User: How can a small helical protein cover an exposed greasy patch while also suiting the acidic and basic side chains around it? That is the problem at this site on a venom protein from Orbiculariae.

Target, possibly one domain of the protein: MYGSFCLALFAFAFVQVNGDCNPGKYLVTMEKKELIDVVDCVSKSKDPLLCSKFAACERLMSPRVIFALEECKREVVPDGIKRCTPYSIVFESHEVPEKIFDCVVEKIDKLTLPEKKIMLNFEECTKILFEESCEKKKL

Starting minibinder: NITDDETARFQKILRKYFKEQYGFTDADVKELLDRIRAQDPKSIDEAFRLGFKYGDEIKARKAAQ

Folding the sequences together gives this model.
């Protein structure tokens, strides 16, 4: 049987009535690694058009997530994120994008149902971008 | 407490979102921001919650016209 609902102190309850009493800190339904792989492809592309397309995806996020993301970019990369150019990559490794993602998760307790719906638009945008531009087709 | 920097960034982000995604005019955005301010929110999370609430109300009113 379950006893604890929406409280960490009751994490040992056997059964929850209707699933998750504390919905958690999920910003996206896609896996973290899947999102980081998109960012890695874009950041290493040296393709300003691809970077612009990813930025367009970012604008589809919930405004509260965008707010937190701007804060986290300032905190994790105080010197500023490198520009995406034909001659340079944005991130050398997955470490910085992962730190930025973790920072946003920490700042947002949970998303409301409307915000989760908005974030699905961002997810779909990034999945389409990755499929079109990051998945190499074999000949 | 919401700092002046946070307020400015909040307003810029919310204005851009509702203009781009909801088709709000400058007058609609002004109404939205005025309604949020009147509630004197104590955190950014509360401010965004009010923003979605009033934004949806304004959109619904315009659709009924």
């Amino acid at each position: 049987m379950y006893g604890s609902f929406c409280l960490a102190l009751f994490a040992f309850a056997f059964v929850q009535v209707n699933g998750d009493c504390n919905p958690g800190k999920y910003l996206v339904t896609m896996e973290k690694k899947e999102l980081i792989d998109v960012v890695d492809c874009v950041s290493k592309s040296k393709d300003p058009l691809l970077c612009s397309k990813f930025a367009a995806c970012e604008r589809l996020m919930s405004p509260r997530v965008i707010f937190a993301l701007e804060e986290c970019k300032r905190e994790v990369v105080p010197d500023g994120i490198k520009r995406c150019t034909p001659y340079s990559i944005v991130f050398e490794s997955h470490e910085v994008p992962e730190k930025i993602f973790d920072c946003v998760v920490e700042k947002i307790d949970k998303l409301t149902l409307p915000e989760k719906k908005i974030m699905l638009n961002f997810e779909e945008c990034t999945k389409i971008l990755f499929e079109e531009s990051c998945e190499k087709k074999k000949l | 407490n919401i700092t002046d920097d946070e307020t400015a960034r909040f307003q810029k982000i919310l204005r851009k979102y509702f203009k781009e995604q909801y088709g709000f005019t400058d007058a609609d955005v002004k109404e939205l921001l005025d309604r949020i301010r009147a509630q004197d929110p104590k955190s950014i999370d509360e401010a965004f919650r009010l923003g979605f609430k009033y934004g949806d109300e304004i959109k619904a009113r315009k659709a009924a016209q």

Model: It has to match both shape and charge. Binder helices 1 and 3 lie over target P63 and F67, with the target's R64, E70, E71 and R74 nearby. All the structures here are computed models, and every binding outcome is predicted from them rather than measured.

User: Binder R9 rests against target F67 and forms salt bridges with E70 and E71, close to the like-charged R74. What does R9→Y do?

Model: The design is a far poorer predicted binder than the start, which remains the baseline. The model cannot place it reliably, so its contacts are unknown. Losing the charge that pairs with the glutamates is a plausible cause.

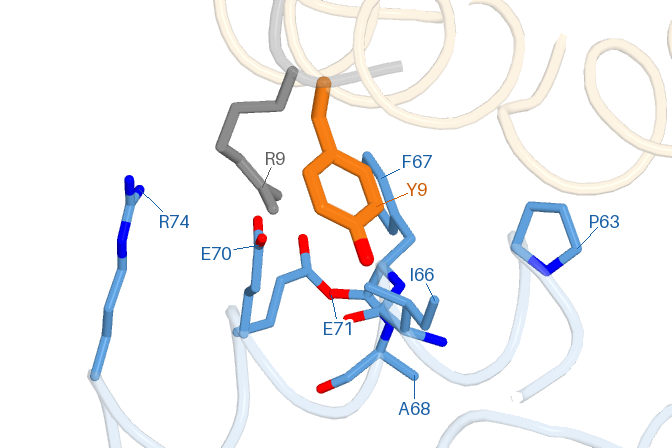
R9→Y is overlaid on the starting pose near target F67, E70 and E71, with the old side chain gray, the new one orange and target residues blue. These views use one predicted model apiece and draw its polar contacts as dashes; the text counts only contacts that most of the models share.

User: Binder F48, on helix 3, lies against target P63, R64 and F67. What about F48→Y?

Model: It comes out far behind in the prediction, with no dependable pose. The added hydroxyl may be costly to bury in this patch.

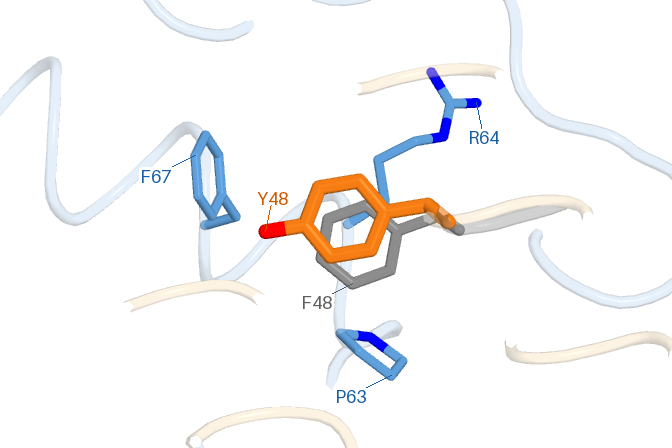
F48→Y is superimposed on the starting pose beside target P63, R64 and F67.

User: Binder D5, on helix 1, forms a salt bridge with target R74. How does D5→E fare?

Model: Predicted binding is essentially unchanged, so D5 stays. Glutamate keeps the bridge, and binder R9 now also touches target R74. Either acid seems able to reach.

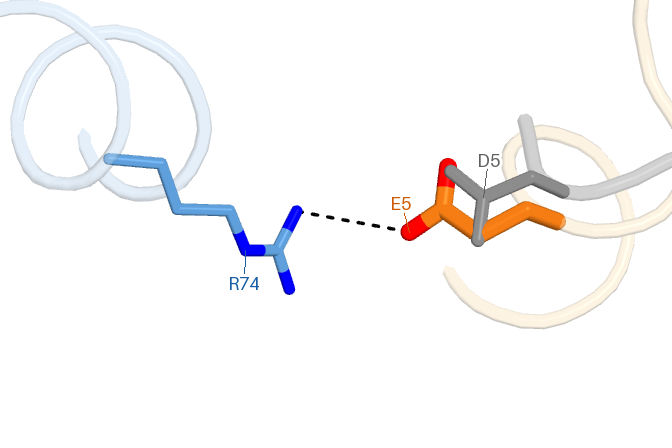
D5→E is shown with target R74.

User: And F48→I, replacing the binder ring that meets target P63, R64 and F67?

Model: This design is much less likely to bind, by the model. Isoleucine reaches target P63 and R64 but loses F67, although binder D45 gains packing against R64. A shorter, branched side chain probably cannot span the patch.

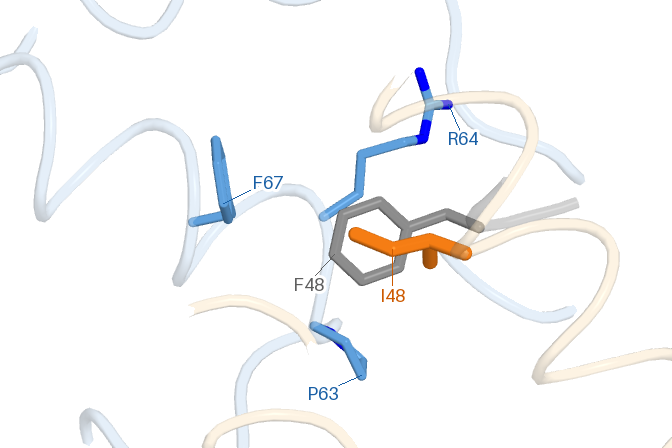
F48→I is shown with target P63, R64 and F67.

User: Binder I44, on helix 3, touches target F67. What happens with I44→L?

Model: It is a poorer predicted binder. Leucine still touches F67, while binder K16 gains contact with target R59 and binder F52 loses target E115. The different branching may alter how the helix sits, but the contacts give no clear explanation.

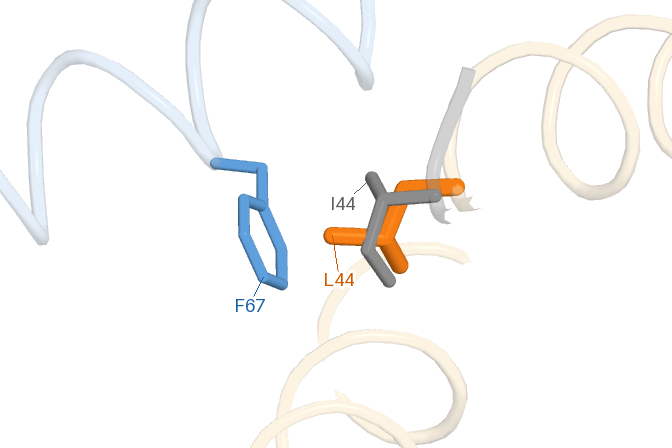
I44→L appears beside target F67.

User: Binder F52, further along helix 3, contacts target P63, E115 and I118. What does F52→M do?

Model: It comes out ahead in the prediction and becomes the baseline. Methionine keeps only the P63 contact, so added packing does not explain the gain. Perhaps the rigid ring is awkward to accommodate here.

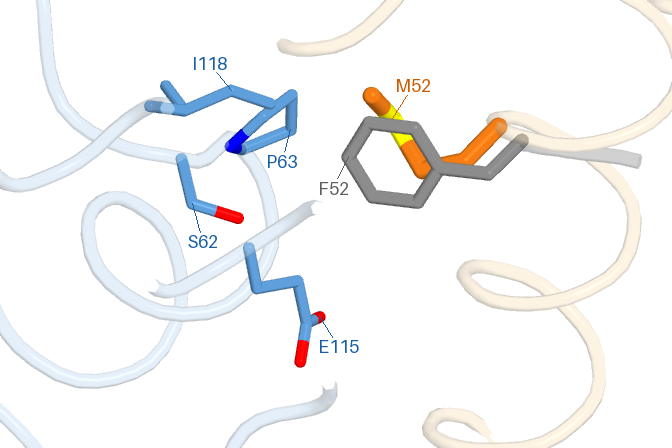
F52→M is shown with target S62, P63, E115 and I118.

User: Binder R49, also on helix 3, has no lasting contact with the target. What about R49→D?

Model: The mutation is predicted to stabilize the complex, and it joins M52 in the baseline. D49 forms a salt bridge with target R64, which also gains a backbone hydrogen bond with binder D45. Binder R9 regains its bridge to target E71, and binder M52 meets target E115. The likely benefit is replacing a positive charge near R64 with a compatible partner.

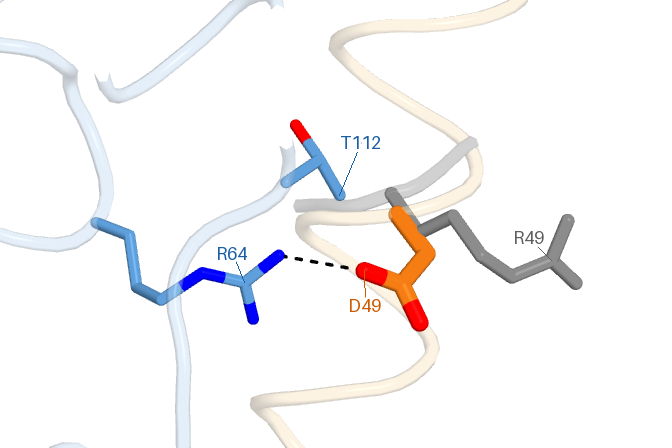
R49→D appears with target R64 and T112.

User: Binder I13, on helix 1, sits against target P63, I66 and F67. How does I13→Y compare?

Model: It falls far behind the baseline in the prediction. Tyrosine touches target I66, F67 and E70 but leaves P63, while binder Y17 picks up target I118. The long, polar-tipped ring probably fits this hydrophobic spot less well than compact isoleucine.

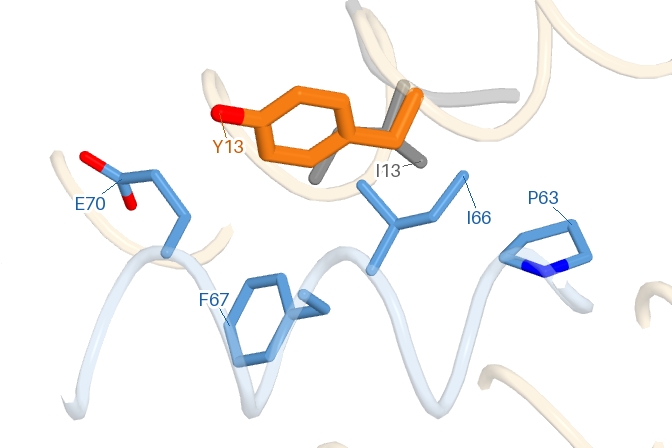
I13→Y is shown among target P63, I66, F67 and E70.

User: Binder E6, on helix 1, touches target F67 and lies near the like-charged E71. What follows from E6→K?

Model: Binding is far less likely, by the model. Lysine still touches F67, but the pose shifts. Binder D5 loses its bridge to target R74, and binder R9 loses both its packing on F67 and its hydrogen bond to that residue's backbone. E6 may help position R9, which would outweigh any repulsion from E71.

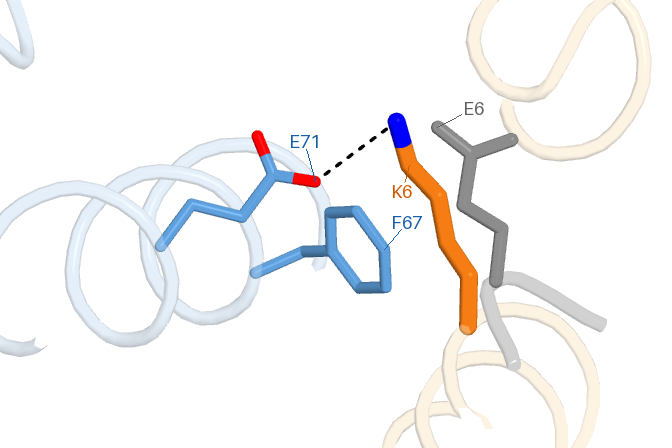
E6→K appears with target F67 and E71.

User: In the baseline, binder Y17 on helix 1 contacts target P63. What does Y17→W do?

Model: This design is a better predicted binder and becomes the baseline, keeping D49 and M52. Tryptophan covers target P63 and I118 and hydrogen-bonds to the backbone of target M61. Binder Q21 bonds to the backbone of target R59 and binder M52 reaches I118, though binder D49 now lies near target E115, another acid. The indole probably helps by combining a broad surface with a well-placed NH donor.

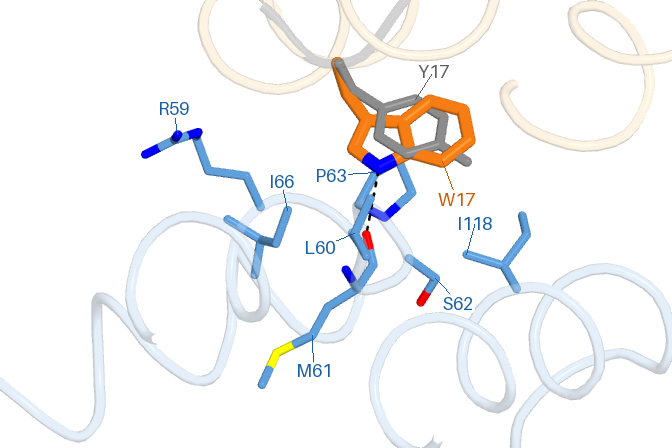
Y17→W is shown with target R59, M61, P63 and I118.

User: Binder F48 still lies against target P63, R64 and F67. How does F48→Y fare on this baseline?

Model: It is predicted to destabilize the complex severely. Tyrosine keeps the same neighbors, but binder R9 loses its bridge to target E70 and binder M52 loses target I118. Together, the two backgrounds suggest that the hydroxyl is poorly accommodated.

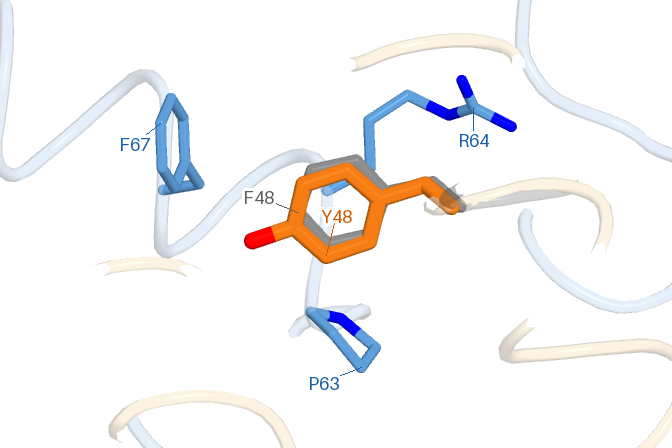
F48→Y appears against target P63, R64 and F67.

User: What about E6→F, at the binder glutamate touching target F67 near E71?

Model: The design comes out far behind in the prediction. It adopts a different pose, with binder F6 against target K53, C57, C125 and L129. As with lysine, removing the glutamate seems to unsettle the original arrangement.

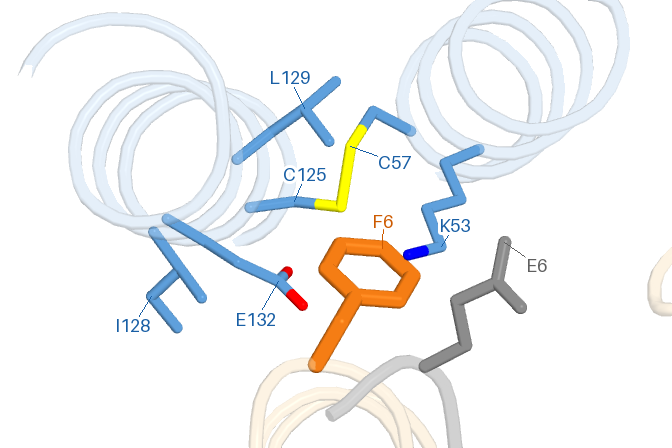
E6→F is shown near target K53, C57, C125 and L129, with the previous binder overlaid on the new pose.

User: Binder F18, on helix 1, only grazes target P63. What happens with F18→K?

Model: It is a much poorer predicted binder. Lysine makes no persistent target contact, binder Q21 loses its bond to target R59, and binder D49 and M52 lose their proximity to target E115. So slight an original contact hardly explains the drop. F18 may instead support the binder's own fold, a role that suits a charged residue badly.

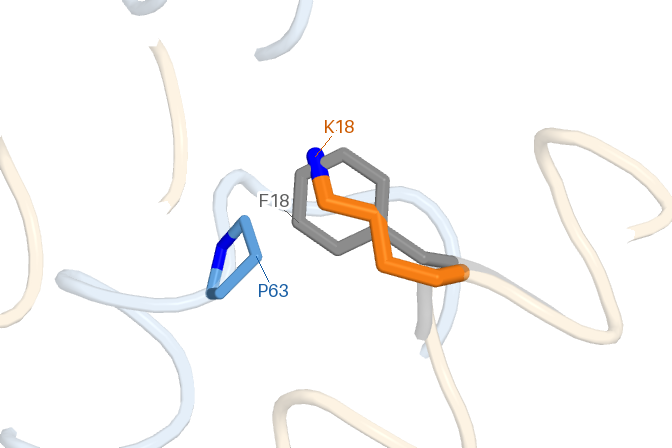
F18→K appears near target P63.

User: Binder D45, on helix 3, has a salt bridge and a backbone hydrogen bond with target R64, and sits near target D109. What does D45→E change?

Model: The prediction is about level, and D45 stays. Glutamate keeps the backbone bond but loses both the bridge and the closeness to D109, while binder Q21 loses its bond to target R59. Lost attraction and relieved repulsion may roughly cancel.

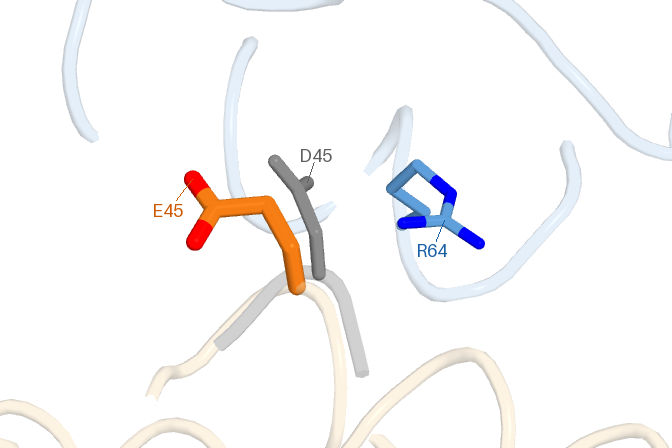
D45→E is shown with target R64.

User: Binder M52 now rests on target E115 and I118. What about M52→G?

Model: The design is about as likely to bind, by the model, and the baseline stands. Glycine has no consistent target contact. This suggests that the gain from F52→M owes more to removing the ring than to methionine's packing.

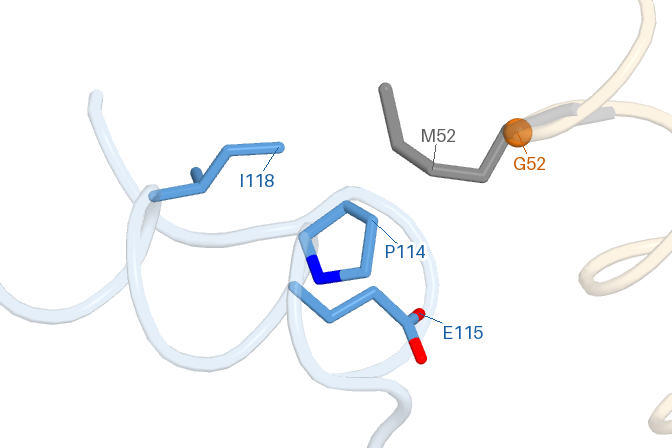
M52→G appears with target P114, E115 and I118.

User: Binder K16, on helix 1, just brushes target R59. How does K16→A fare?

Model: It comes out neither ahead nor behind in the prediction, so K16 remains. Alanine makes no regular contact with the target, and the lysine's light touch apparently contributes little.

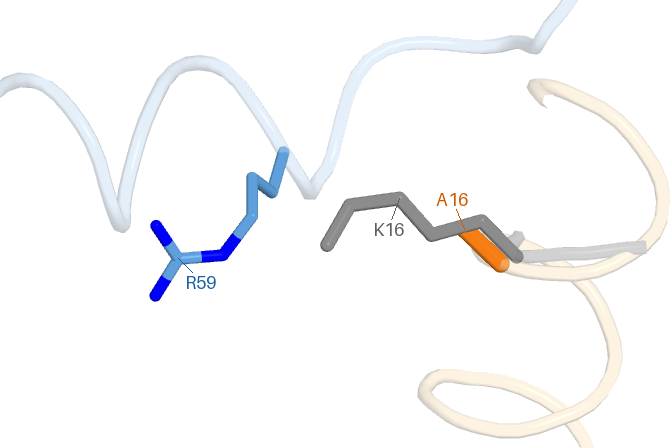
K16→A is shown near target R59.

User: Binder R9 now bridges to target E70 and E71 near R74, lies against F67 and E71, and hydrogen-bonds to the F67 backbone. What does R9→Y do here?

Model: The model again makes it far less likely to bind and finds no trustworthy pose. Tyrosine presumably cannot replace arginine's mix of charge, reach and hydrogen bonding, even with the other mutations present.

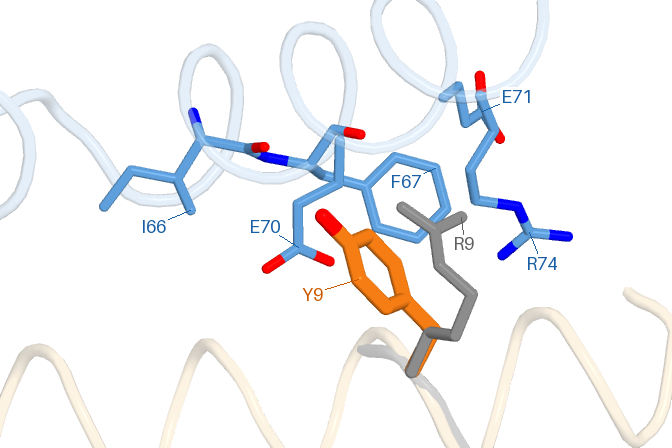
R9→Y is overlaid on the baseline pose near target F67, E70, E71 and R74.

User: Binder D49 pairs with target R64 and lies close to target E115. What about D49→N?

Model: Predicted stability is much the same, so D49 is kept. Asparagine hydrogen-bonds to R64, while binder Q21 loses its bond to target R59. A neutral polar partner seems sufficient, perhaps because it also avoids repelling E115.

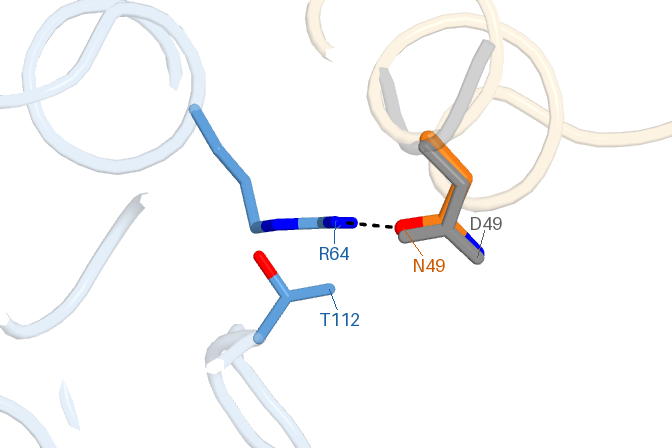
D49→N appears with target R64 and T112.

User: And M52→V, where the binder methionine meets target E115 and I118?

Model: It is a comparable predicted binder, and M52 stays. Valine touches target P114 and E115, and binder Q21 again loses its bond to target R59. Like glycine, it suggests a tolerant position once the ring is gone.

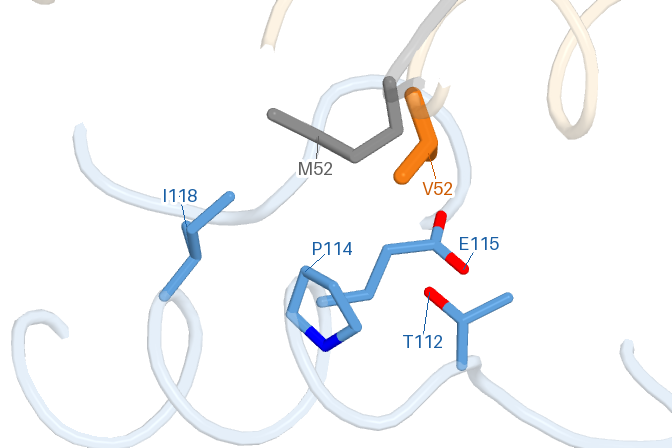
M52→V is shown with target T112, P114, E115 and I118.

User: Which design ranks highest overall?

Model: The design carrying Y17→W/R49→D/F52→M does. It is a far better predicted binder than the start, and its interface is modeled with confidence.

Its sequence is: NITDDETARFQKILRKWFKEQYGFTDADVKELLDRIRAQDPKSIDEAFDLGMKYGDEIKARKAAQ

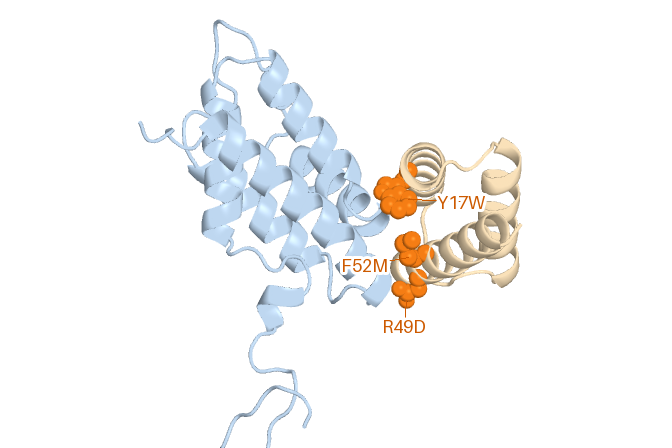
The whole final complex is shown with the target pale blue, the binder pale orange and the side chains of Y17→W/R49→D/F52→M as orange spheres.

User: What does this target want from a binder?

Model: The predictions favor a closely fitted hydrophobic cover for target P63 and F67, made of isoleucines at binder positions 13 and 44 and phenylalanine at 48. Tryptophan at 17 extends that cover and bonds to the target backbone. Around it, they favor arginine at binder position 9 for target E70 and E71, glutamate at 6, and an acidic or neutral polar residue at 49 facing target R64. Binder F18 also seems to matter, possibly as structural support.

Other binder positions look more forgiving. Either acid serves at 5 and 45, alanine serves at 16, and methionine, valine and glycine rank alike at 52.

The predictions disfavor tyrosine at binder positions 9, 13 and 48, isoleucine at 48, leucine at 44, lysine or phenylalanine at 6, lysine at 18, arginine at 49 and phenylalanine at 52. At the center of this site, even an added hydroxyl or a moved methyl branch lowers predicted binding.